Designing a minibinder against an actinomycete potassium uptake protein

The target is a potassium uptake protein from Actinomycetes, or possibly one domain of it. Its site is a surface of helices and loops where nonpolar side chains lie among charged and polar ones.

Target sequence: MRVVVAGAGNVGRSVARELLDNGHKVLLIEQLYRRYEPHTVPGADWLLADACELSAMEGAGIETADVLIAATGDDKSNLVVGLLAKSEFGVPRVVARINDIRNQWLFGQDWGIDVAVSTPGSLVAGIEGAIDVGHLVRLMTLRGAASS

The starting binder has 93 residues: NRYKRLRGRKIVVKKKGVKEFKKKMKELLDEEDFKKFEKLLDDLLKKAKSNKDKYTMKRHDLNMFIVKMQKVIPDFDKFRDFMKLLQEAIKSQ

Predicted structure:
């Protein structure tokens, strides 16, 4: 599948690596030049842009994506990115990271969010229904190692 | 081009709902931010078709209003409340 990940901080990179390990094609979009480090995820394509800008999404070819994952540290950006991906470009599955649980009620289908998740492990598990069962097995293995 | 069809989708909002939305937003925002909101809302409504009871607007124009309001309201607690009030105005029909 083709997956676009908005935000290339630690969470976005971890999600991108997991998706690449499962044979998916990944584009990382990062707004901050300091975080634009393609060598940290060499199997992914990278774009330096603000994913909240419509022209950036058009330039990234977001309409061809099977999944959009809003994985920034900013819940406002994640909501807006997810909304645009669904409502402006028709991306079939939109997954959004929630950094503050008090915002969870807002991240629903009224604004185009299909799955809302609050941790990196939960974020990968949350897209399993959009990708395949193989990601679930790998995610559970990763969480088991972290908890040991 | 399928995203052009998505952007051309219509949404209908009652004028009474917009009036109540504006009134509640005046309570939410300080005077400076409310002036910015009023201008953005006026720009949105100018693009809409209207009759005596309702506005009919493109979903695209509503989405761009939300994007612009994201920049006006940096505090996410207030932005969250803005989105709740907007949802109520849309669903009040």
């Amino acid at each position: 599948m083709r997956v676009v990940v908005a935000g290339a901080g630690n969470v976005g990179r971890s999600v991108a690596r997991e998706l690449l390990d499962n044979g998916h094609k990944v584009l990382l979009i990062e707004q901050l030049y300091r975080r634009y480090e393609p060598h940290t995820v060499p199997g992914a394509d990278w774009l330096l842009a603000d994913a909240c800008e419509l022209s950036a999404m058009e330039g990234a070819g977001i309409e061809t994506a099977d999944v959009l994952i809003a994985a920034t540290g900013d819940d406002k950006s994640n909501l807006v990115v997810g909304l645009l991906a669904k409502s402006e470009f028709g991306v079939p599955r939109v997954v959004a990271r929630i950094n503050d649980i008090r915002n969870q009620w807002l991240f629903g289908q009224d604004w185009g969010i299909d799955v809302a998740v609050s941790t990196p492990g939960s974020l990968v598990a949350g897209i399993e229904g959009a990708i395949d069962v193989g990601h679930l097995v790998r995610l559970m293995t990763l969480r088991g190692a972290a908890s040991s | 081009n399928r995203y052009k069809r998505l952007r051309g989708r219509k949404i209908v909002v009652k004028k009474k709902g917009v009036k109540e939305f504006k009134k509640k937003m005046k309570e939410l925002l300080d005077e400076e931010d409310f002036k910015k909101f009023e201008k953005l809302l006026d720009d949105l409504l100018k693009k809409a078709k209207s009759n005596k009871d309702k506005y009919t607007m493109k979903r695209h124009d509503l989405n761009m209003f939300i994007v612009k309001m994201q920049k006006v309201i940096p505090d996410f607690d207030k932005f969250r409340d803005f989105m709740k009030l907007l949802q109520e105005a849309i669903k009040s029909q």

All structures and outcomes here come from computer prediction, not measurement. Each step is made on, and compared with, the best design so far, called the working design. Replacements always refer to binder residues.

Q: Binder L6 grazes the target around S87, loop residue R9 has no lasting contact, and M64 rests on target L54. How does predicted binding shift, if at all, with L6E, R9Q and M64A?

A: It hardly shifts, and the working design stays. E6 meets target G90, Q9 remains free, and A64 scarcely reaches target L54. The methionine contact may matter little, or another change may offset its loss.

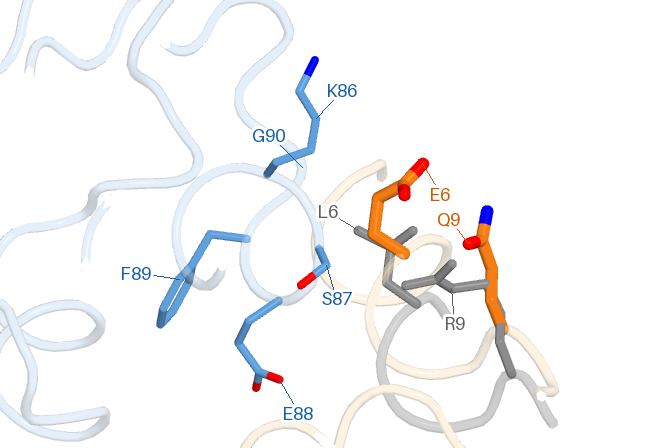
L6E and R9Q near target K86 to G90, with old side chains gray, new ones orange and target residues blue. Each close-up shows one of several predicted models, with close polar atoms joined by dashes; the text follows the consensus of the predictions, so the two can differ.

Q: Binder V67 touches target L84, R80 hydrogen-bonds to target N103 and lies along W105, and L86 touches target W111. With V67A, R80N and L86M, would predicted binding suffer?

A: Yes, it would, so these are dropped. N80 and M86 keep similar partners, but A67 loses target L84, and the binder backbone at 70 and 73 stops bonding to target K76. Alanine may be too small for this nonpolar patch, though it is not tested alone.

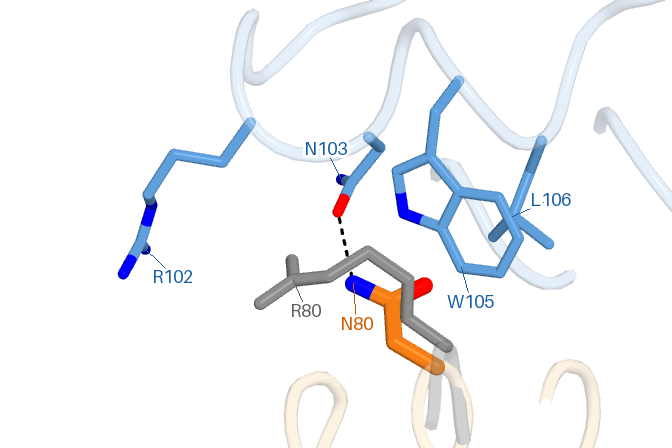
R80N beside target R102, N103, W105 and L106.

Q: Binder I66 sits against target L83 and W111, D77 brushes target R102, and K91 forms a salt bridge with target D110. Does the I66L, D77Y, K91A variant lose predicted affinity?

A: Yes, it does, and it is set aside. L66 keeps the same neighbors and Y77 hydrogen-bonds to target R102, but A91 loses the salt bridge. That loss or leucine's different branching could be responsible.

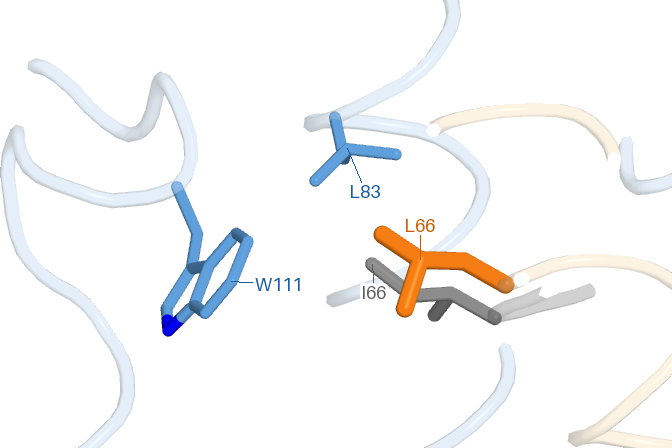
I66L beside target L83 and W111.

Q: Binder R7 forms salt bridges with target E58 and E88, N63 hydrogen-bonds to target S87 and E88, and F76 touches target D75, K76 and N103. What would you anticipate from R7E, N63S and F76W?

A: A predicted decline, so nothing is kept. W76 adds contact with target L106 and a hydrogen bond to N103. However, E7 disengages, S63 bonds only to target S87, and the backbone bonds from binder 70 and 73 to target K76 vanish. Placing an acid opposite target glutamates is a likely cost.

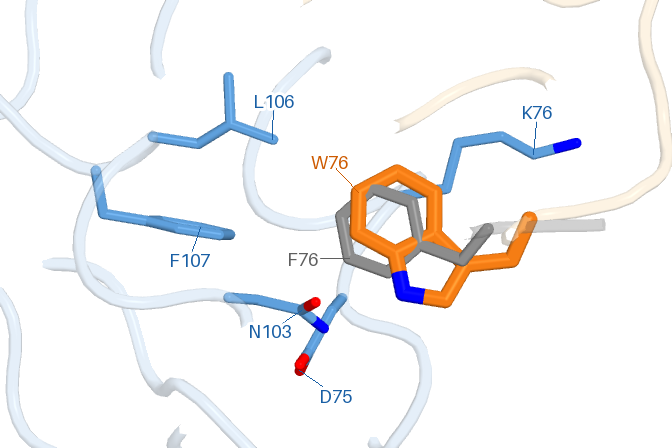
F76W among target D75, K76, N103, L106 and F107.

Q: Binder K71, on helix 4, forms a salt bridge with target E53. Should I expect K71R to boost binding?

A: No, expect essentially no change, and lysine stays. R71 makes the same bridge, suggesting that either positive side chain serves.

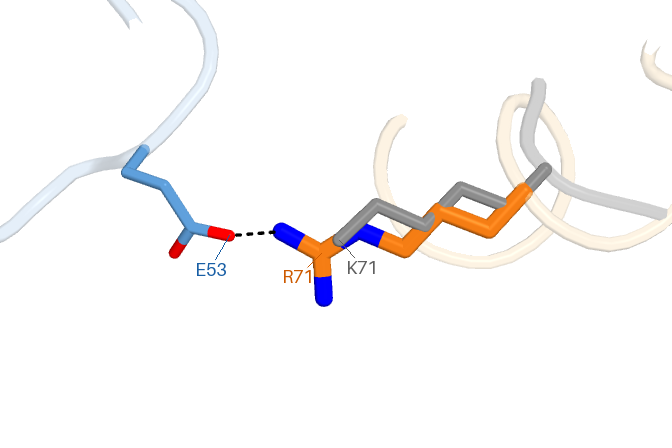
K71R beside target E53.

Q: Binder M64 touches target L54, I66 touches target L83 and W111, and F76 lies by target D75, K76 and N103. Which way does predicted binding move with M64E, I66Y and F76K?

A: Sharply downward, and the set is rejected. E64 nearly loses target L54, Y66 adds target V80, and K76 trades its old contacts for a salt bridge with target D74. Tyrosine may crowd its slot, or the new charges may sit poorly near target L54 and K76.

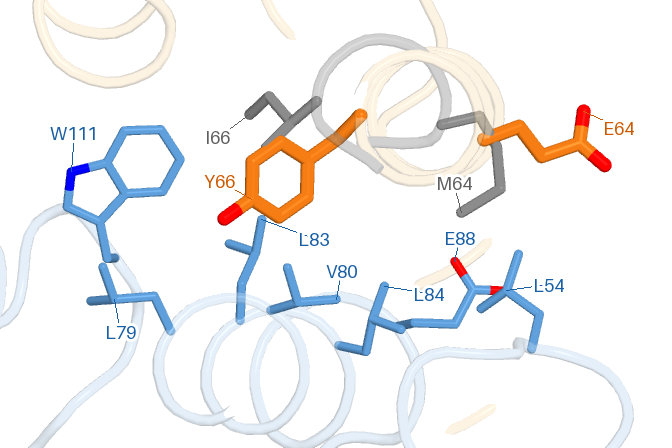
I66Y and M64E near target L54, V80, L83, E88 and W111.

Q: Binder R9 is free, F79 lies against target K76, and R80 engages target N103 and W105. If R9H, F79E and R80H were made, would predicted binding suffer?

A: Yes, severely, so none is kept. H9 stays free, E79 still touches target K76 without forming a salt bridge, and H80 bonds to target W105 instead of N103. Binder P74 also loses its backbone bond to target K76. An acid may be a poor substitute for a ring covering the lysine's hydrocarbon stem.

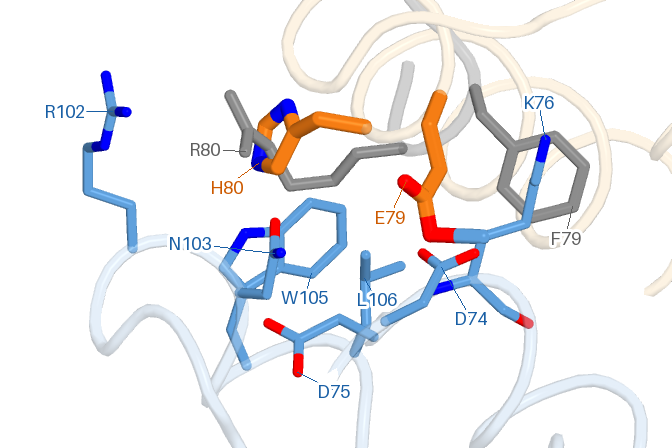
R80H and F79E near target K76, N103, W105 and L106.

Q: Binder R59 only skims target S87, E88 and W111. Does the R59Q variant lose predicted affinity?

A: No, affinity is about preserved in the model, and the working design stays. Q59 settles against target S87. The charge here seems dispensable.

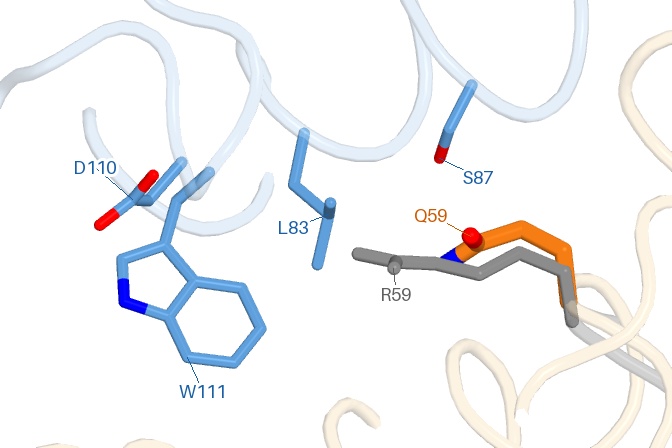
R59Q near target L83, S87, D110 and W111.

Q: Binder L86, on helix 5, leans on target W111. If you tried L86D, what would you anticipate?

A: A large predicted decline, so leucine stays. D86 hardly reaches the tryptophan, binder M83 loses target L106, and binder R80 loses its bond to target N103. A short, charged side chain probably cannot cover the ring, and aspartate may also unsettle the helix.

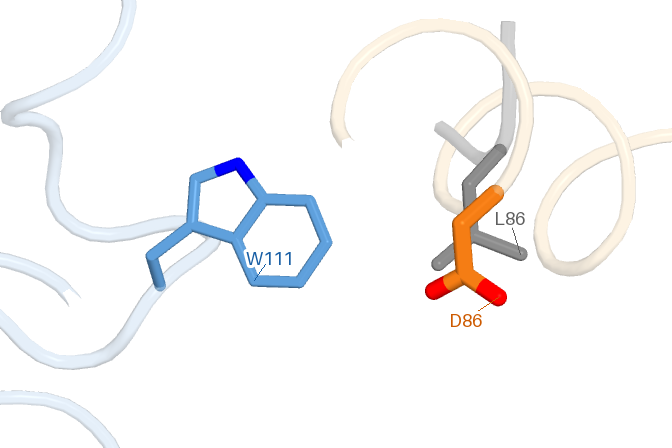
L86D beside target W111.

Q: Binder M64 contacts target L54, F76 contacts target D75, K76 and N103, and R80 contacts target N103 and W105. Should I expect M64R, F76V and R80N to boost binding?

A: No, expect a decline, and these are discarded. R64 keeps target L54, V76 keeps only target K76, and N80 still bonds to target N103 while moving from W105 to L106. The binder backbone at 70, 73 and 74 releases target K76, which may explain the drop.

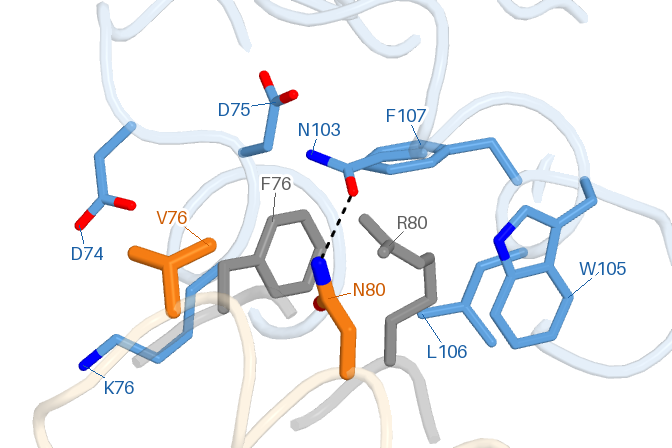
R80N and F76V near target K76, N103, W105 and L106.

Q: Binder Y3 rests on target E63, E88 and F89. Q70 touches target K76 and V80, and both it and loop residue P74 bond to that lysine through their backbones. How does predicted binding shift with Y3R, Q70Y and P74E?

A: It shifts upward, and this becomes the working design. R3 forms a salt bridge with target E58 and bonds to the backbone of target E88. Y70 keeps its predecessor's contacts, reaches target C52 and hydrogen-bonds to target S77, while E74 only grazes target K76. Charge matching and fuller packing plausibly help, but the credit cannot be divided.

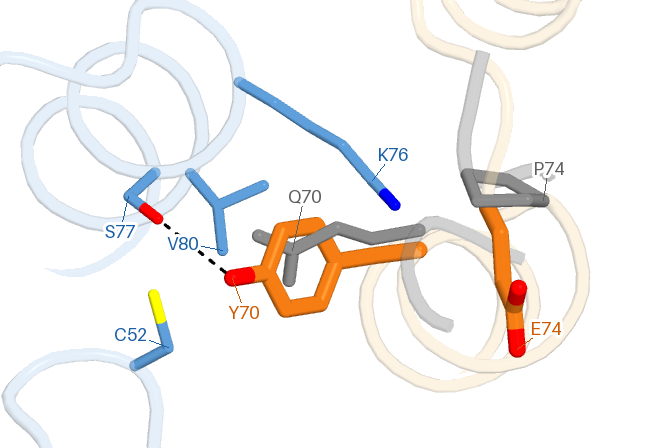
Q70Y and P74E near target C52, K76, S77 and V80.

Q: Binder R3 pairs with target E58 and touches E63, E88 and F89, I66 touches target L83 and W111, and K84 lies on target W105. With R3N, I66L and K84R, would predicted binding suffer?

A: Yes, it would, and the working design stands. L66 and R84 keep their partners, but N3 retains only target F89. The missing salt bridge is a likely cause, although I66L has appeared in a declining set before.

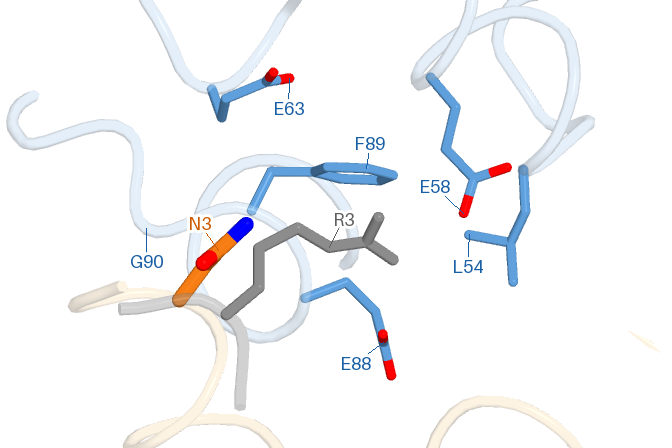
R3N near target E58, E63, E88 and F89.

Q: Binder L6 now rests on target S87. Does the L6E variant lose predicted affinity?

A: No, it gains affinity in the model and is carried forward. E6 touches target S87 and G90, while binder R2 reaches target P92 and R7 lies against target E88. With no new salt bridge, the contacts do not clearly explain the gain. L6E was earlier part of a neutral set, so context may matter.

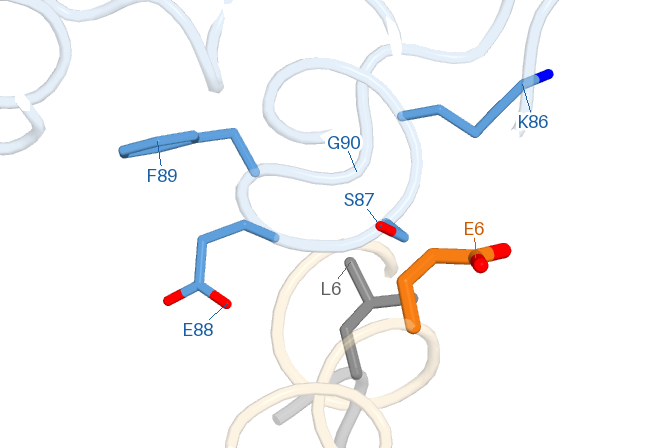
L6E beside target K86 to G90.

Q: Binder R59 touches target S87 and W111, V67 touches target L84, and F76 touches target D75, K76 and N103. What would you anticipate from R59Q, V67L and F76G?

A: A predicted improvement, and all are carried forward. Q59 keeps target S87, L67 spans target L54 and L84, and G76 gives up nearly all contact. Binder R80 leaves target W105 and nears the like-charged R102. R59Q alone was neutral earlier, so better filling by leucine or relief of crowding by glycine seems the likelier source.

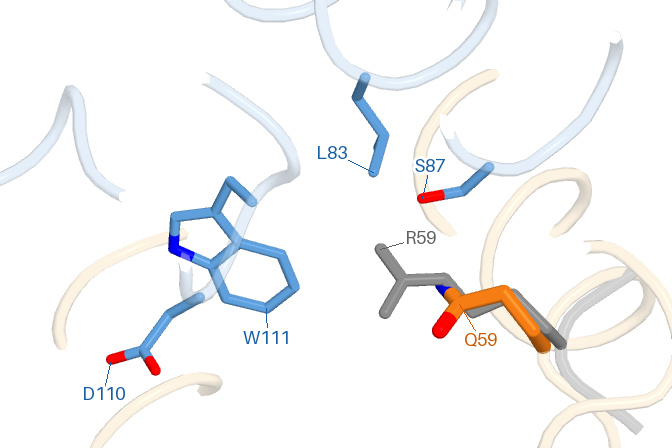
R59Q by target L83, S87, D110 and W111.

Q: Binder R3 pairs with target E58, G76 scarcely meets target K76, and M83 nestles among target L79, L106 and W111. Should I expect R3F, G76V and M83F to boost binding?

A: No, expect a steep decline, so these are dropped. F3 touches target E88 and F89 but loses the salt bridge, and V76 makes only glancing contacts. F83 keeps the same neighbors, yet binder I66 loses target W111. The lost charge and a rigid ring displacing nearby packing may both contribute.

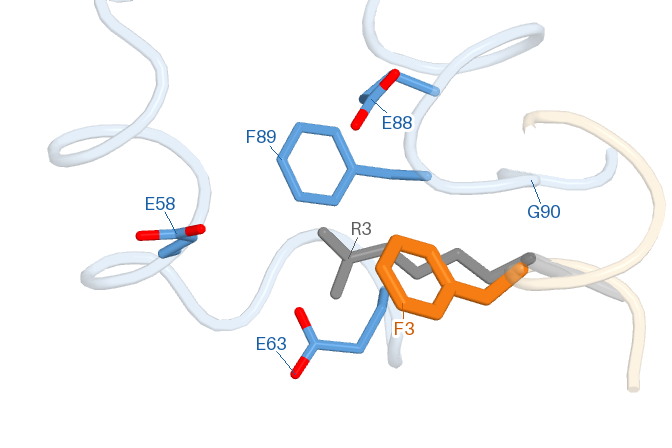
R3F near target E58, E63, E88 and F89.

The best design carries Y3R, L6E, R59Q, V67L, Q70Y, P74E and F76G. It is predicted to bind far better than the start, with a confidently modelled interface.

Final sequence: NRRKRERGRKIVVKKKGVKEFKKKMKELLDEEDFKKFEKLLDDLLKKAKSNKDKYTMKQHDLNMFILKMYKVIEDGDKFRDFMKLLQEAIKSQ

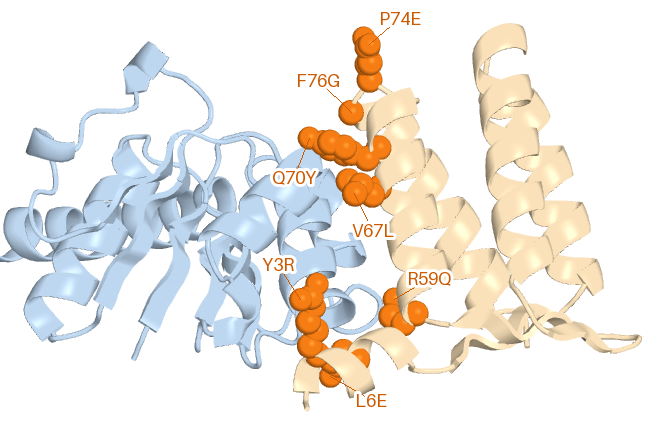
The final complex, with the target pale blue, the binder pale orange and side chains that differ from the start as orange spheres.

The predictions favor nonpolar cover for target W111 and its neighboring leucines, supplied by binder I66, M83 and L86, with L86 the best supported by a lone replacement. They also favor leucine at 67 against target L54 and L84, and aromatic rings at 70 and 79 by target K76 and V80, with the binder backbone bonding to that lysine. Around this center, they favor positive side chains at 3, 7, 71 and 91 facing target E58, E88, E53 and D110, and hydrogen-bonding residues at 60 and 63 for target E88. Glutamate suits position 6, while 59 needs no charge and 76 needs no ring.

The predictions argue most clearly against aspartate at 86. More tentatively, since these changes came in groups, they argue against acids at 7 or 79, losing the arginine at 3, shrinking 67, and rings at 66 or 83.